Q: What is the target, and where does the binder sit on it?

A: It is a Bacteroidia protein containing an alkyl hydroperoxide reductase subunit C/thiol-specific antioxidant domain. The binder, a helical minibinder of 83 residues, lies against several of its loops and its hydrophobic N-terminal helix. All structures and binding changes here are computed predictions, not laboratory measurements.

Q: The target sequence is: MRTLFLILFLLITFAGSAQKPAETIPEFTFYKLDNTPFTNKNLPAGKQLFFVFFDVSCDHCHHTIKALSTHINEFEGISIYLITMDKKELLNRFFNEYGKNLVTKRNVLILQDLKNLFIKQFGPRKYPSVFLYSSSKKLIRYSDEDEHLEKFLKIVNGTDN

The starting binder is: SPALRSLLREIAKLARFVLKQVDAGDPIDNVETQLAFKIQTLVLDNIKPSSTEAEKAELRRVGAERYPEVMALVKAEKARLAQ

The two are predicted to dock like this:
């Protein structure tokens, strides 16, 4: 049993550590908080797409969501998807504490990864992970360091190509 | 080392959080994958630009050792509650 768990841990972590972020948006099914599905067909045309993978128990996720909330008006014109494997009961307190300005924005959508497939599909290395995709659904930039949010602001606002 | 002490403290905090969800009757779904990714996050968070290769290897080793220990605690608690 210990040996099986160690082997499983190595397979998960080595695969995750060797994974590259998805170069195009993969086929996905996530769920809105009302339990309705959200898929690739629901993505808006003509917009950059910003995926944020987070966890309520992750301290760096608190910082990233708080920073995004503070700068949310500077992300105008793109669609933002906040993706979590956490259950709804934990999300209300989390966003009340760290994302007060996010949950009311029309360009922000909270999605649950109920099937726990984001890691396999998108290839994040750790929490939090952010993925910016072009309107043609090609990866512009991946980051898992929360101090790099300003680089995404430059790309979105057209000041860094 | 300060990074090793931080990692051990953070893994202990994570274990308490996961076990609290089990005891509340609301266990984390697919806990094997979720716990592994959370521990990987904690290991990587404690690796600094100044970390030597030996320090990185020690942090990764500790994460790999602690994962099956936390999983065993979770499984034991689930089994206890199912009786």
């Amino acid at each position: 049993m210990r040996t099986l768990f160690l082997i499983l841990f190595l397979l998960i972590t080595f695969a995750g550590s060797a994974q590259k972020p998805a170069e195009t948006i993969p086929e996905f099914t996530f769920y809105k908080l009302d339990n309705t599905p959200f898929t690739n067909k629901n993505l808006p045309a003509g917009k950059q797409l910003f995926f944020v993978f987070f966890d309520v128990s992750c301290d760096h996720c608190h910082h990233t969501i708080k920073a995004l909330s503070t700068h949310i008006n500077e992300f105008e014109g793109i669609s933002i998807y906040l993706i979590t494997m956490d259950k709804k009961e934990l999300l209300n307190r989390f966003f009340n504490e760290y994302g007060k300005n996010l949950v009311t924005k029309r360009n922000v959508l909270i999605l649950q990864d109920l099937k726990n497939l984001f890691i396999k599909q998108f290839g994040p290395r750790k929490y939090p992970s952010v993925f910016l995709y072009s309107s043609s659904k090609k990866l512009i930039r991946y980051s898992d360091e929360d101090e790099h949010l300003e680089k995404f602001l430059k790309i979105v606002n057209g000041t860094d190509n | 080392s300060p990074a090793l002490r931080s990692l051990l403290r953070e893994i202990a905090k994570l274990a308490r959080f996961v076990l609290k969800q089990v005891d509340a009757g609301d266990p984390i779904d697919n806990v094997e994958t979720q716990l592994a990714f959370k521990i990987q996050t904690l290991v990587l968070d404690n690796i600094k630009p100044s970390s030597t290769e030996a320090e990185k290897a020690e942090l990764r080793r500790v994460g790999a050792e602690r994962y099956p220990e936390v999983m065993a605690l979770v499984k034991a608690e689930k089994a206890r509650l199912a009786q």

The first step pairs T33I with Y67M. Binder Thr33, in helix 2, grazes target Ile119, while binder Tyr67, in helix 3, rests against target Phe5 and Phe9. Is binding predicted to drop?

A: No, it is predicted to rise, and both mutations carry forward. Ile33 still only grazes target Ile119, Met67 settles against target Leu10, and binder Gln21 reaches target Leu90, though several contacts with the N-terminal helix disappear. Flexible methionine may suit that greasy surface, but neither mutation can be credited alone.

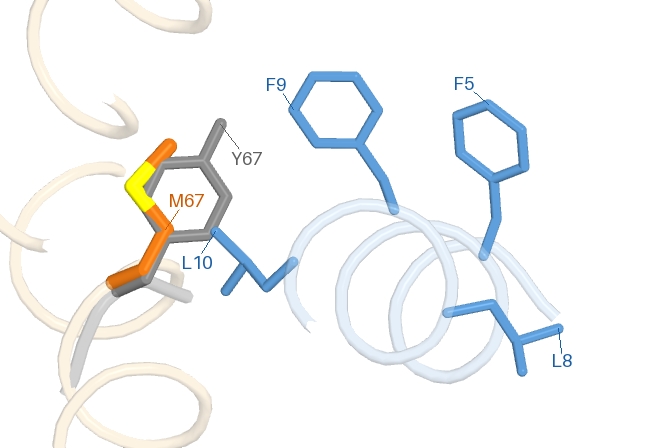
Y67M beside target Phe5, Leu8, Phe9 and Leu10, with the old side chain gray, the new one orange and target residues blue. Throughout, dashed lines are the polar contacts of just the one model drawn; the text goes by what most predictions agree on, which may be fewer bonds.

Q: In helix 3, binder Gly63 brushes target Leu10, and binder Pro68 brushes target Leu6 and Leu10. Is G63N with P68E a gain-of-affinity change?

A: No, predicted affinity falls sharply. Neither new residue keeps a steady contact, and the binder shifts, losing its Lys13 salt bridge to target Asp59. Polar side chains may be unwelcome beside these leucines.

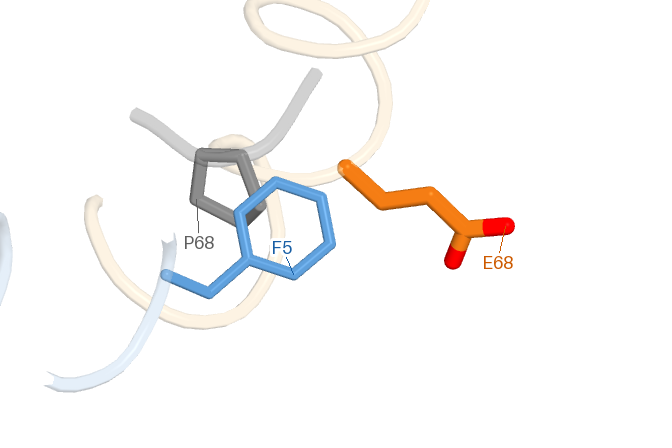
P68E near target Phe5, with the old binder laid onto the new pose.

Q: Binder Phe37, in helix 2, nestles among target Phe53, Ile119 and Pro124 through Tyr127. Binder Arg60, in helix 3, has no steady partner. What consequence do F37D and R60A have?

A: Modelled binding becomes much weaker. The binder sits differently, with Asp37 just reaching target Gln19 and Ala60 making no lasting contact. A carboxylate probably cannot replace a ring in that largely nonpolar pocket, although this step does not separate the mutations.

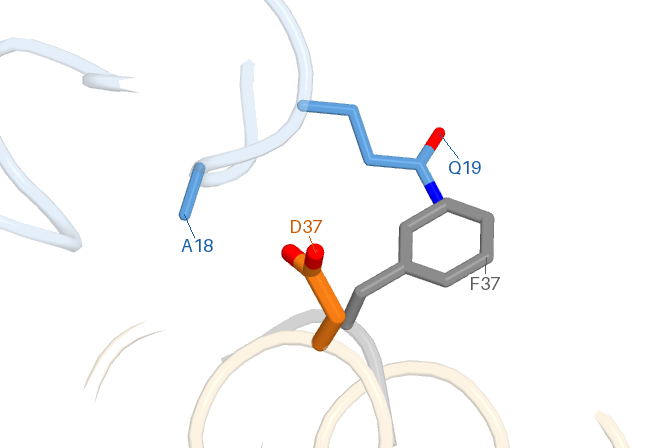
F37D near target Ala18 and Gln19, with the old binder laid onto the new pose.

Q: Assume F37Q alone replaces that pocket-filling ring. Is binding predicted to drop?

A: Yes, steeply. The binder again adopts another pose, where Gln37 only skims target Gln19, Pro124 and Arg125. Glutamine is neutral, so losing the aromatic surface seems costly even without adding a charge.

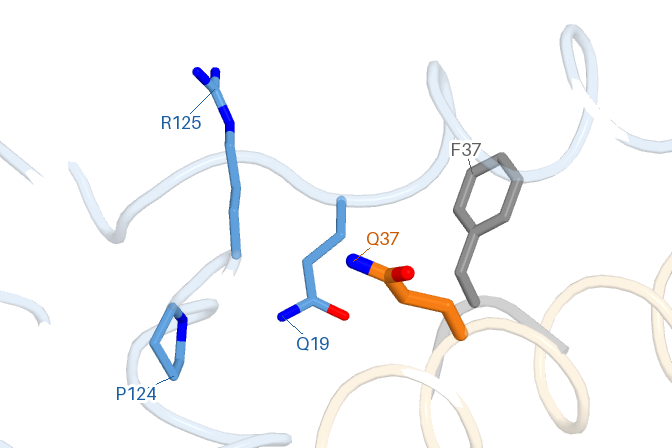
F37Q near target Gln19, Pro124 and Arg125, with the old binder laid onto the new pose.

Q: Binder Ile33 lightly touches target Ile119, as binder Pro68 does target Leu6 and Leu10. Do I33N and P68S improve affinity?

A: No, they reduce predicted affinity. Asn33 grazes target Asn116, and Ser68 grazes target Leu6 and Ile7. Some contacts form elsewhere, but binder Gln21 leaves target Leu90, and binder Pro27 loses its backbone hydrogen bond to target Lys87. Both mutations add polarity near hydrophobic residues, which may be the cost.

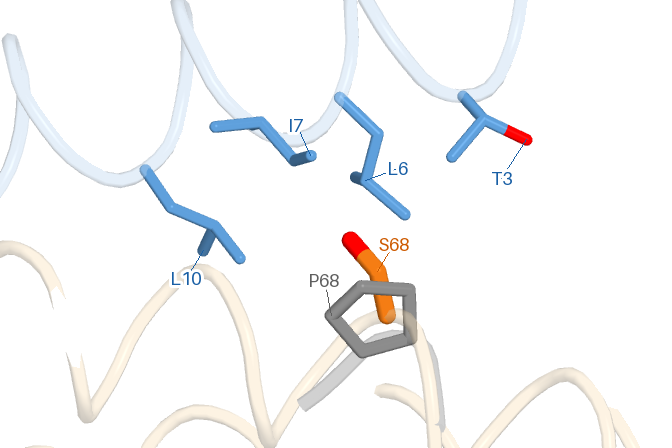
P68S beside target Thr3, Leu6, Ile7 and Leu10.

Q: Binder Asp26, in a loop, forms a salt bridge with target Lys87 but lies near target Glu89. Binder Ile39, in helix 2, skims target Phe14. What do D26S and I39V do to binding?

A: It is predicted to weaken. Ser26 hardly reaches target Lys87, and Val39 has no steady partner. The binder shifts, gaining contacts with target Asp86 and Leu90, while its Pro27 and Asp29 let go of target Lys87. Losing hold of that lysine may outweigh any relief from repulsion.

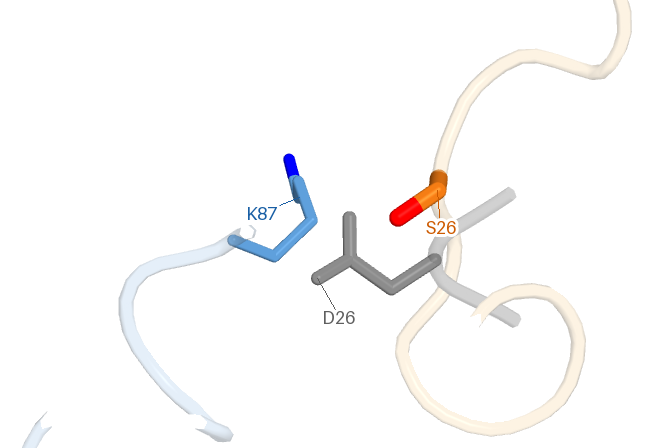
D26S beside target Lys87, with the old binder laid onto the new pose.

Q: Binder Lys13, in helix 1, pairs with target Asp59. Assume K13R is introduced. Is binding predicted to drop?

A: No, it is predicted to stay about level, and the mutation is not kept. Arg13 makes the same salt bridge, so either positive side chain seems to serve.

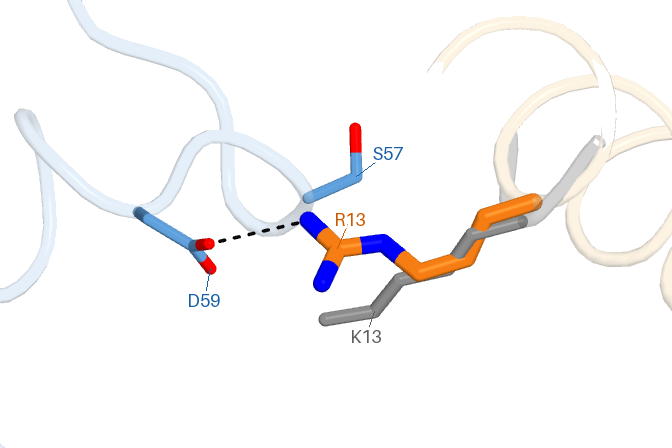
K13R beside target Ser57 and Asp59.

Q: Binder Phe17, also in helix 1, leans on target Ser57. Is F17I a gain-of-affinity mutation?

A: No, it lowers computed affinity. Ile17 makes no steady contact, though binder Ala36 picks up target Phe9. The shorter, branched side chain probably cannot span the gap that the ring fills.

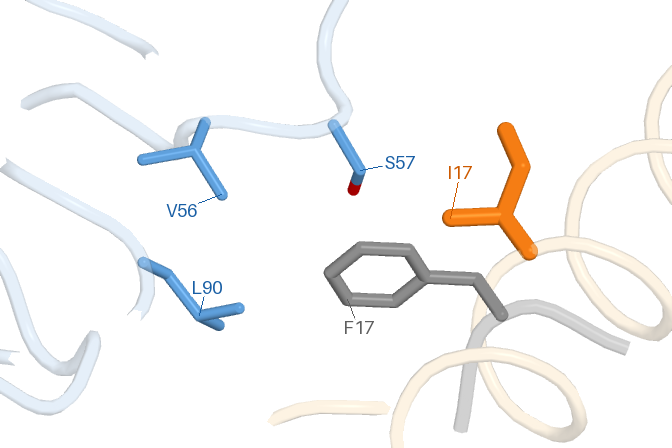
F17I with target Val56, Ser57 and Leu90.

Q: What consequence does F37A have, removing the binder's ring from between target Phe53, Ile119 and the Pro124 to Tyr127 loop?

A: Predicted binding becomes far weaker, and the binder can no longer be placed reliably. Alanine is nonpolar but tiny, so, taken with aspartate and glutamine, it suggests that the pocket needs hydrophobic bulk.

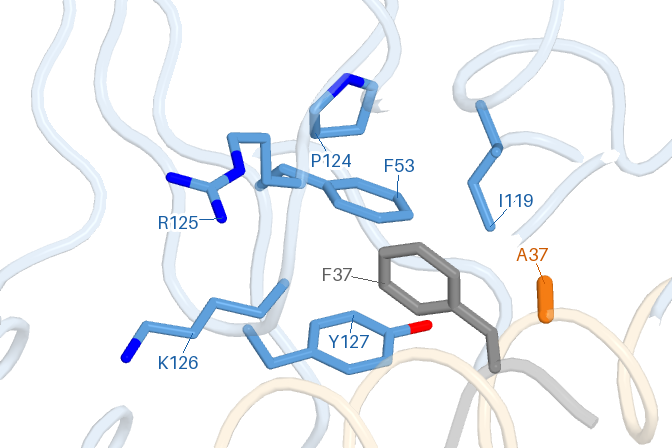
F37A with target Phe53, Ile119 and Pro124 through Tyr127.

Q: Suppose K13E reverses the charge of the binder lysine paired with target Asp59. Is binding expected to fall?

A: Yes, it is predicted to fall. Glu13 has no steady partner, and the bridge from binder Asp26 to target Lys87 also goes. Unlike lysine or arginine, glutamate is likely repelled by the target's aspartate.

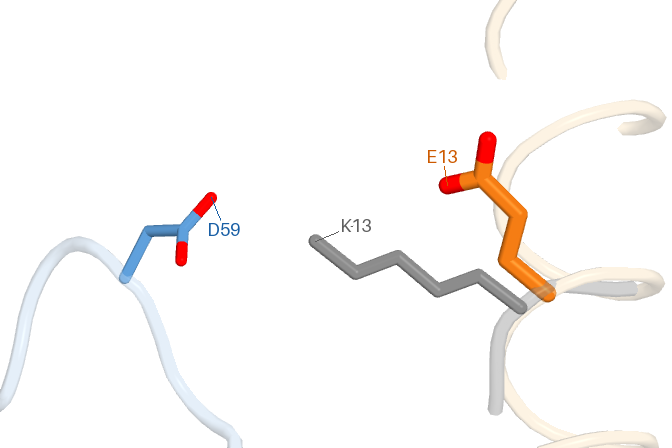
K13E with target Asp59.

Q: Binder Val43 lies within helix 2 and has no lasting target contact. Does V43P raise affinity?

A: No, predicted affinity drops greatly, and no dependable pose emerges. Proline lacks the backbone hydrogen that a helix needs, so it probably distorts the helix carrying binder Phe37.

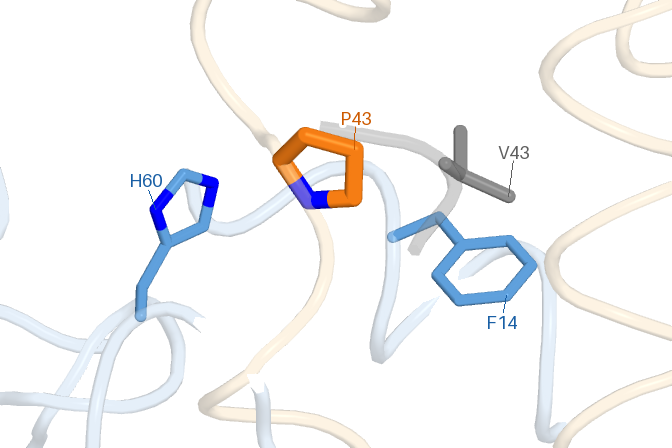
V43P near target Phe14 and His60, with the variant laid onto the earlier design's pose.

Q: Binder Asp29, early in helix 2, forms a salt bridge with target Lys87. What effect does D29E have?

A: Modelled binding becomes stronger, so D29E joins T33I and Y67M in the best design so far. Glu29 pairs with target Arg2, while binder Asp23 takes up target Lys87. Binder Gln34 gains a hydrogen bond to target Asn116, and binder Ala36 meets target Leu10. The binder's Lys13 bridge and Pro27 hydrogen bond are lost. The longer acid may help by reaching a second positive residue while nearby aspartates hold the first.

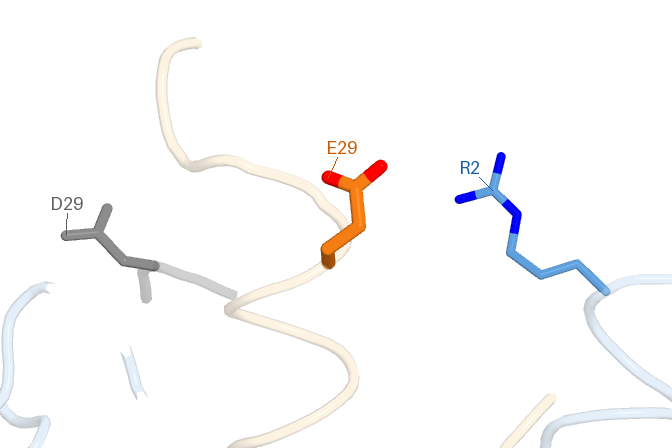
D29E beside target Arg2, with the old binder laid onto the new pose.

Q: Binder Leu14, in helix 1, grazes target Ser57, and binder Pro68 now has no steady contact. Assume L14N and P68N are introduced. Is binding predicted to drop?

A: Yes, a drop is predicted. Asn14 still grazes target Ser57 and Asn68 stays unengaged, but binder Gln21 and Asp23 lose target Leu90 and Lys87, respectively. The mutated residues' contacts do not explain this; the leucine may support the binder's own fold.

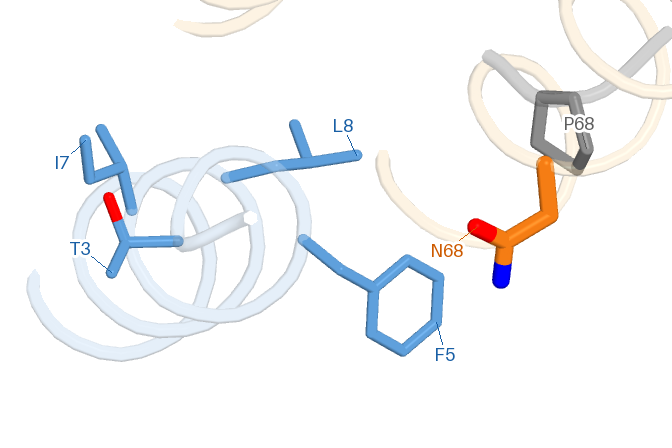
P68N with target Thr3, Phe5, Ile7 and Leu8.

Q: Binder Asn30, in helix 2, rests on target Asn116. Does N30T, together with P68M at the unengaged proline, improve affinity?

A: No, predicted affinity is essentially unchanged, and neither is kept. Thr30 hydrogen-bonds to target Asn116 and Met68 lies against target Leu6 and Leu10, but binder Ala36 loses that same Leu10. Gains and losses may cancel.

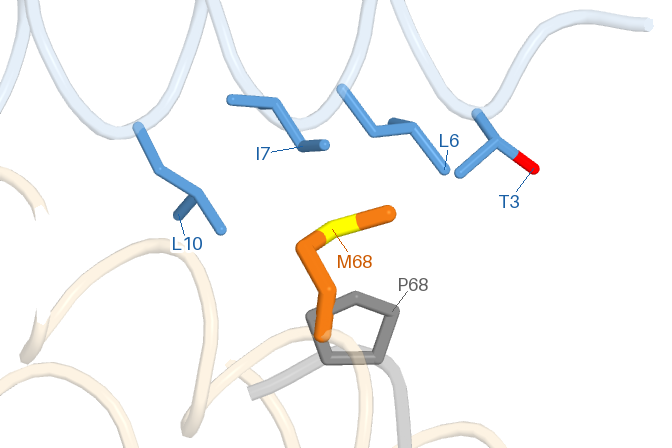
P68M beside target Thr3, Leu6, Ile7 and Leu10.

Q: In the best design so far, binder Met67 no longer touches the target steadily. What consequence does M67W have?

A: Computed binding becomes much weaker. Trp67 reaches target Leu6, but the binder shifts, its Ala36 leaving target Leu10 and its Gln40 leaving target Phe14. The bulky ring may lever helix 2 away from the target's N-terminal helix.

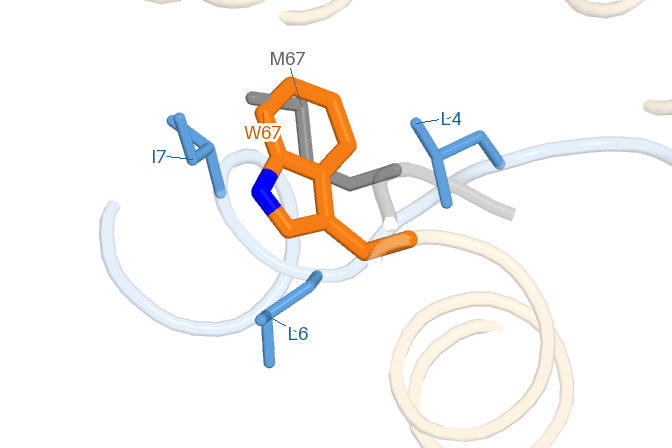
M67W near target Leu4, Leu6 and Ile7, with the old binder laid onto the new pose.

Q: In helix 2, binder Ile28 has no steady contact, while binder Leu44 lies along target Arg125 and Lys126. With I28M and L44Y, is binding predicted to drop?

A: No, it is predicted to hold roughly level, and the pair is not carried forward. Met28 remains unengaged and Tyr44 keeps the leucine's partners, though some contacts with target Leu10 and Phe14 fade. The long stems of arginine and lysine apparently accept either side chain.

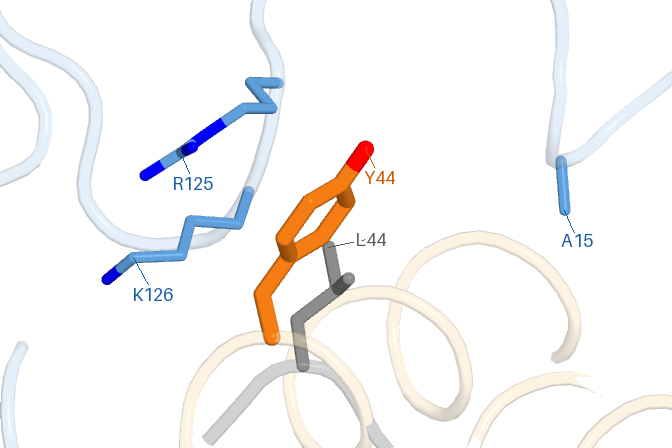
L44Y beside target Ala15, Arg125 and Lys126.

Q: Binder Phe17 rests on target Ser57, and binder Asp45, in helix 2, pairs with target Lys126. Is F17A with D45S a gain-of-affinity change?

A: No, it greatly reduces predicted affinity. Ala17 loses contact, Ser45 only brushes target Lys126, and the binder shifts. F17I already suggests that the ring matters, and the missing salt bridge may add to the cost.

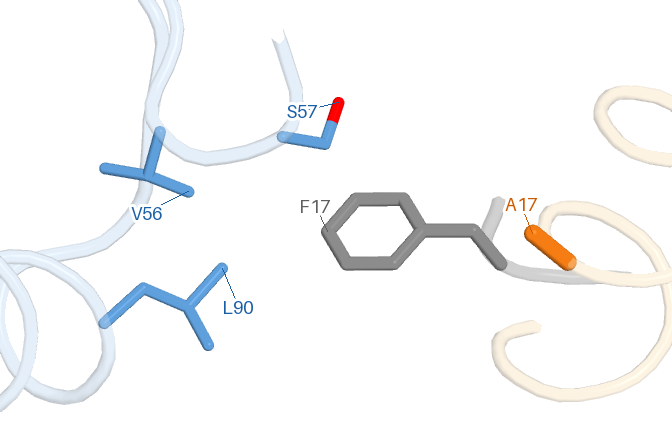
F17A with target Val56, Ser57 and Leu90.

Q: Binder Asp26 pairs with target Lys87. Binder Gln34, in helix 2, lies against target Met85 and hydrogen-bonds to target Asn116. What do D26W and Q34I do?

A: Binding is predicted to become far weaker. Trp26 and Ile34 still touch target Lys87 and Met85, respectively, but the salt bridge and hydrogen bond vanish, as does the bridge from binder Asp23. Nonpolar contact seems a poor substitute for these polar links, though each mutation's share is unknown.

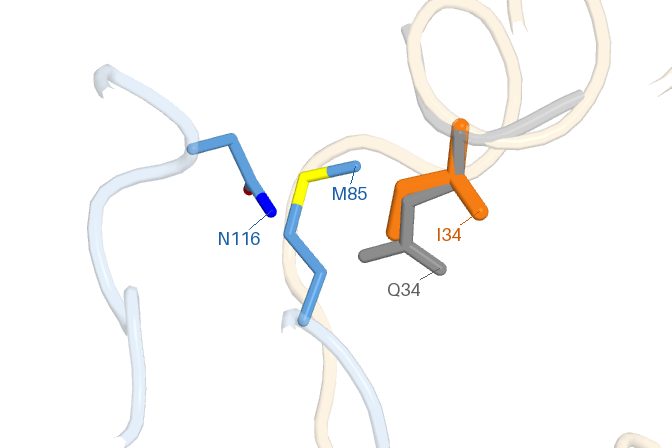
Q34I beside target Met85 and Asn116.

Q: Which design is best overall?

A: The one carrying T33I, Y67M and D29E. It is predicted to bind far better than the start, with a confidently modelled interface. Its sequence is: SPALRSLLREIAKLARFVLKQVDAGDPIENVEIQLAFKIQTLVLDNIKPSSTEAEKAELRRVGAERMPEVMALVKAEKARLAQ

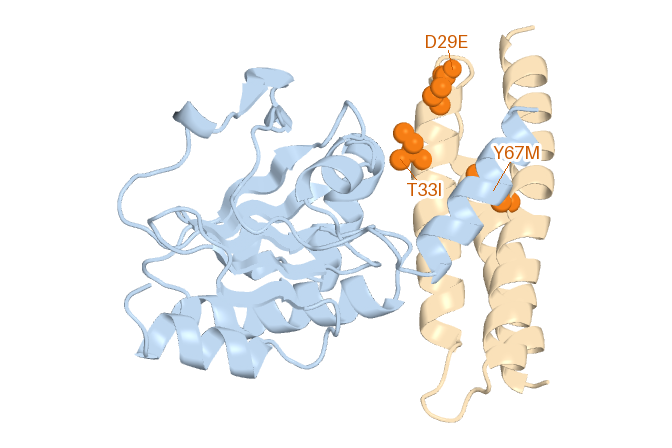
The whole final complex, with the target pale blue, the binder pale orange and the side chains changed by D29E, T33I and Y67M as orange spheres.

Q: What does this target want from a binder?

A: The predictions favor an unbroken helix 2 with a large hydrophobic ring at position 37, seated among target Phe53, Ile119 and Pro124 through Tyr127. Around it, binder Lys38 pairs with target Asp55, and binder Gln40 and Thr41 hydrogen-bond to the target backbone, though no step tests those three. On helix 1, Phe17 is favored against target Ser57.

They also favor binder acids facing the target's positive residues: Glu29 for Arg2, Asp23 and Asp26 for Lys87, and probably Asp45 for Lys126. A hydrogen-bonding side chain seems useful at binder position 34, although the evidence at 26, 34 and 45 comes from paired mutations. Binder Ile33 and Met67 are likewise supported only as a pair. Position 13 accepts lysine or arginine, and 44 appears to accept leucine or tyrosine.

The predictions argue against small or polar residues at binder position 37, proline within helix 2, an acid at 13 and tryptophan at 67. Polar replacements at 68 also fare poorly, though always alongside another mutation. An added contact is no promise of better predicted binding, especially when it displaces existing ones.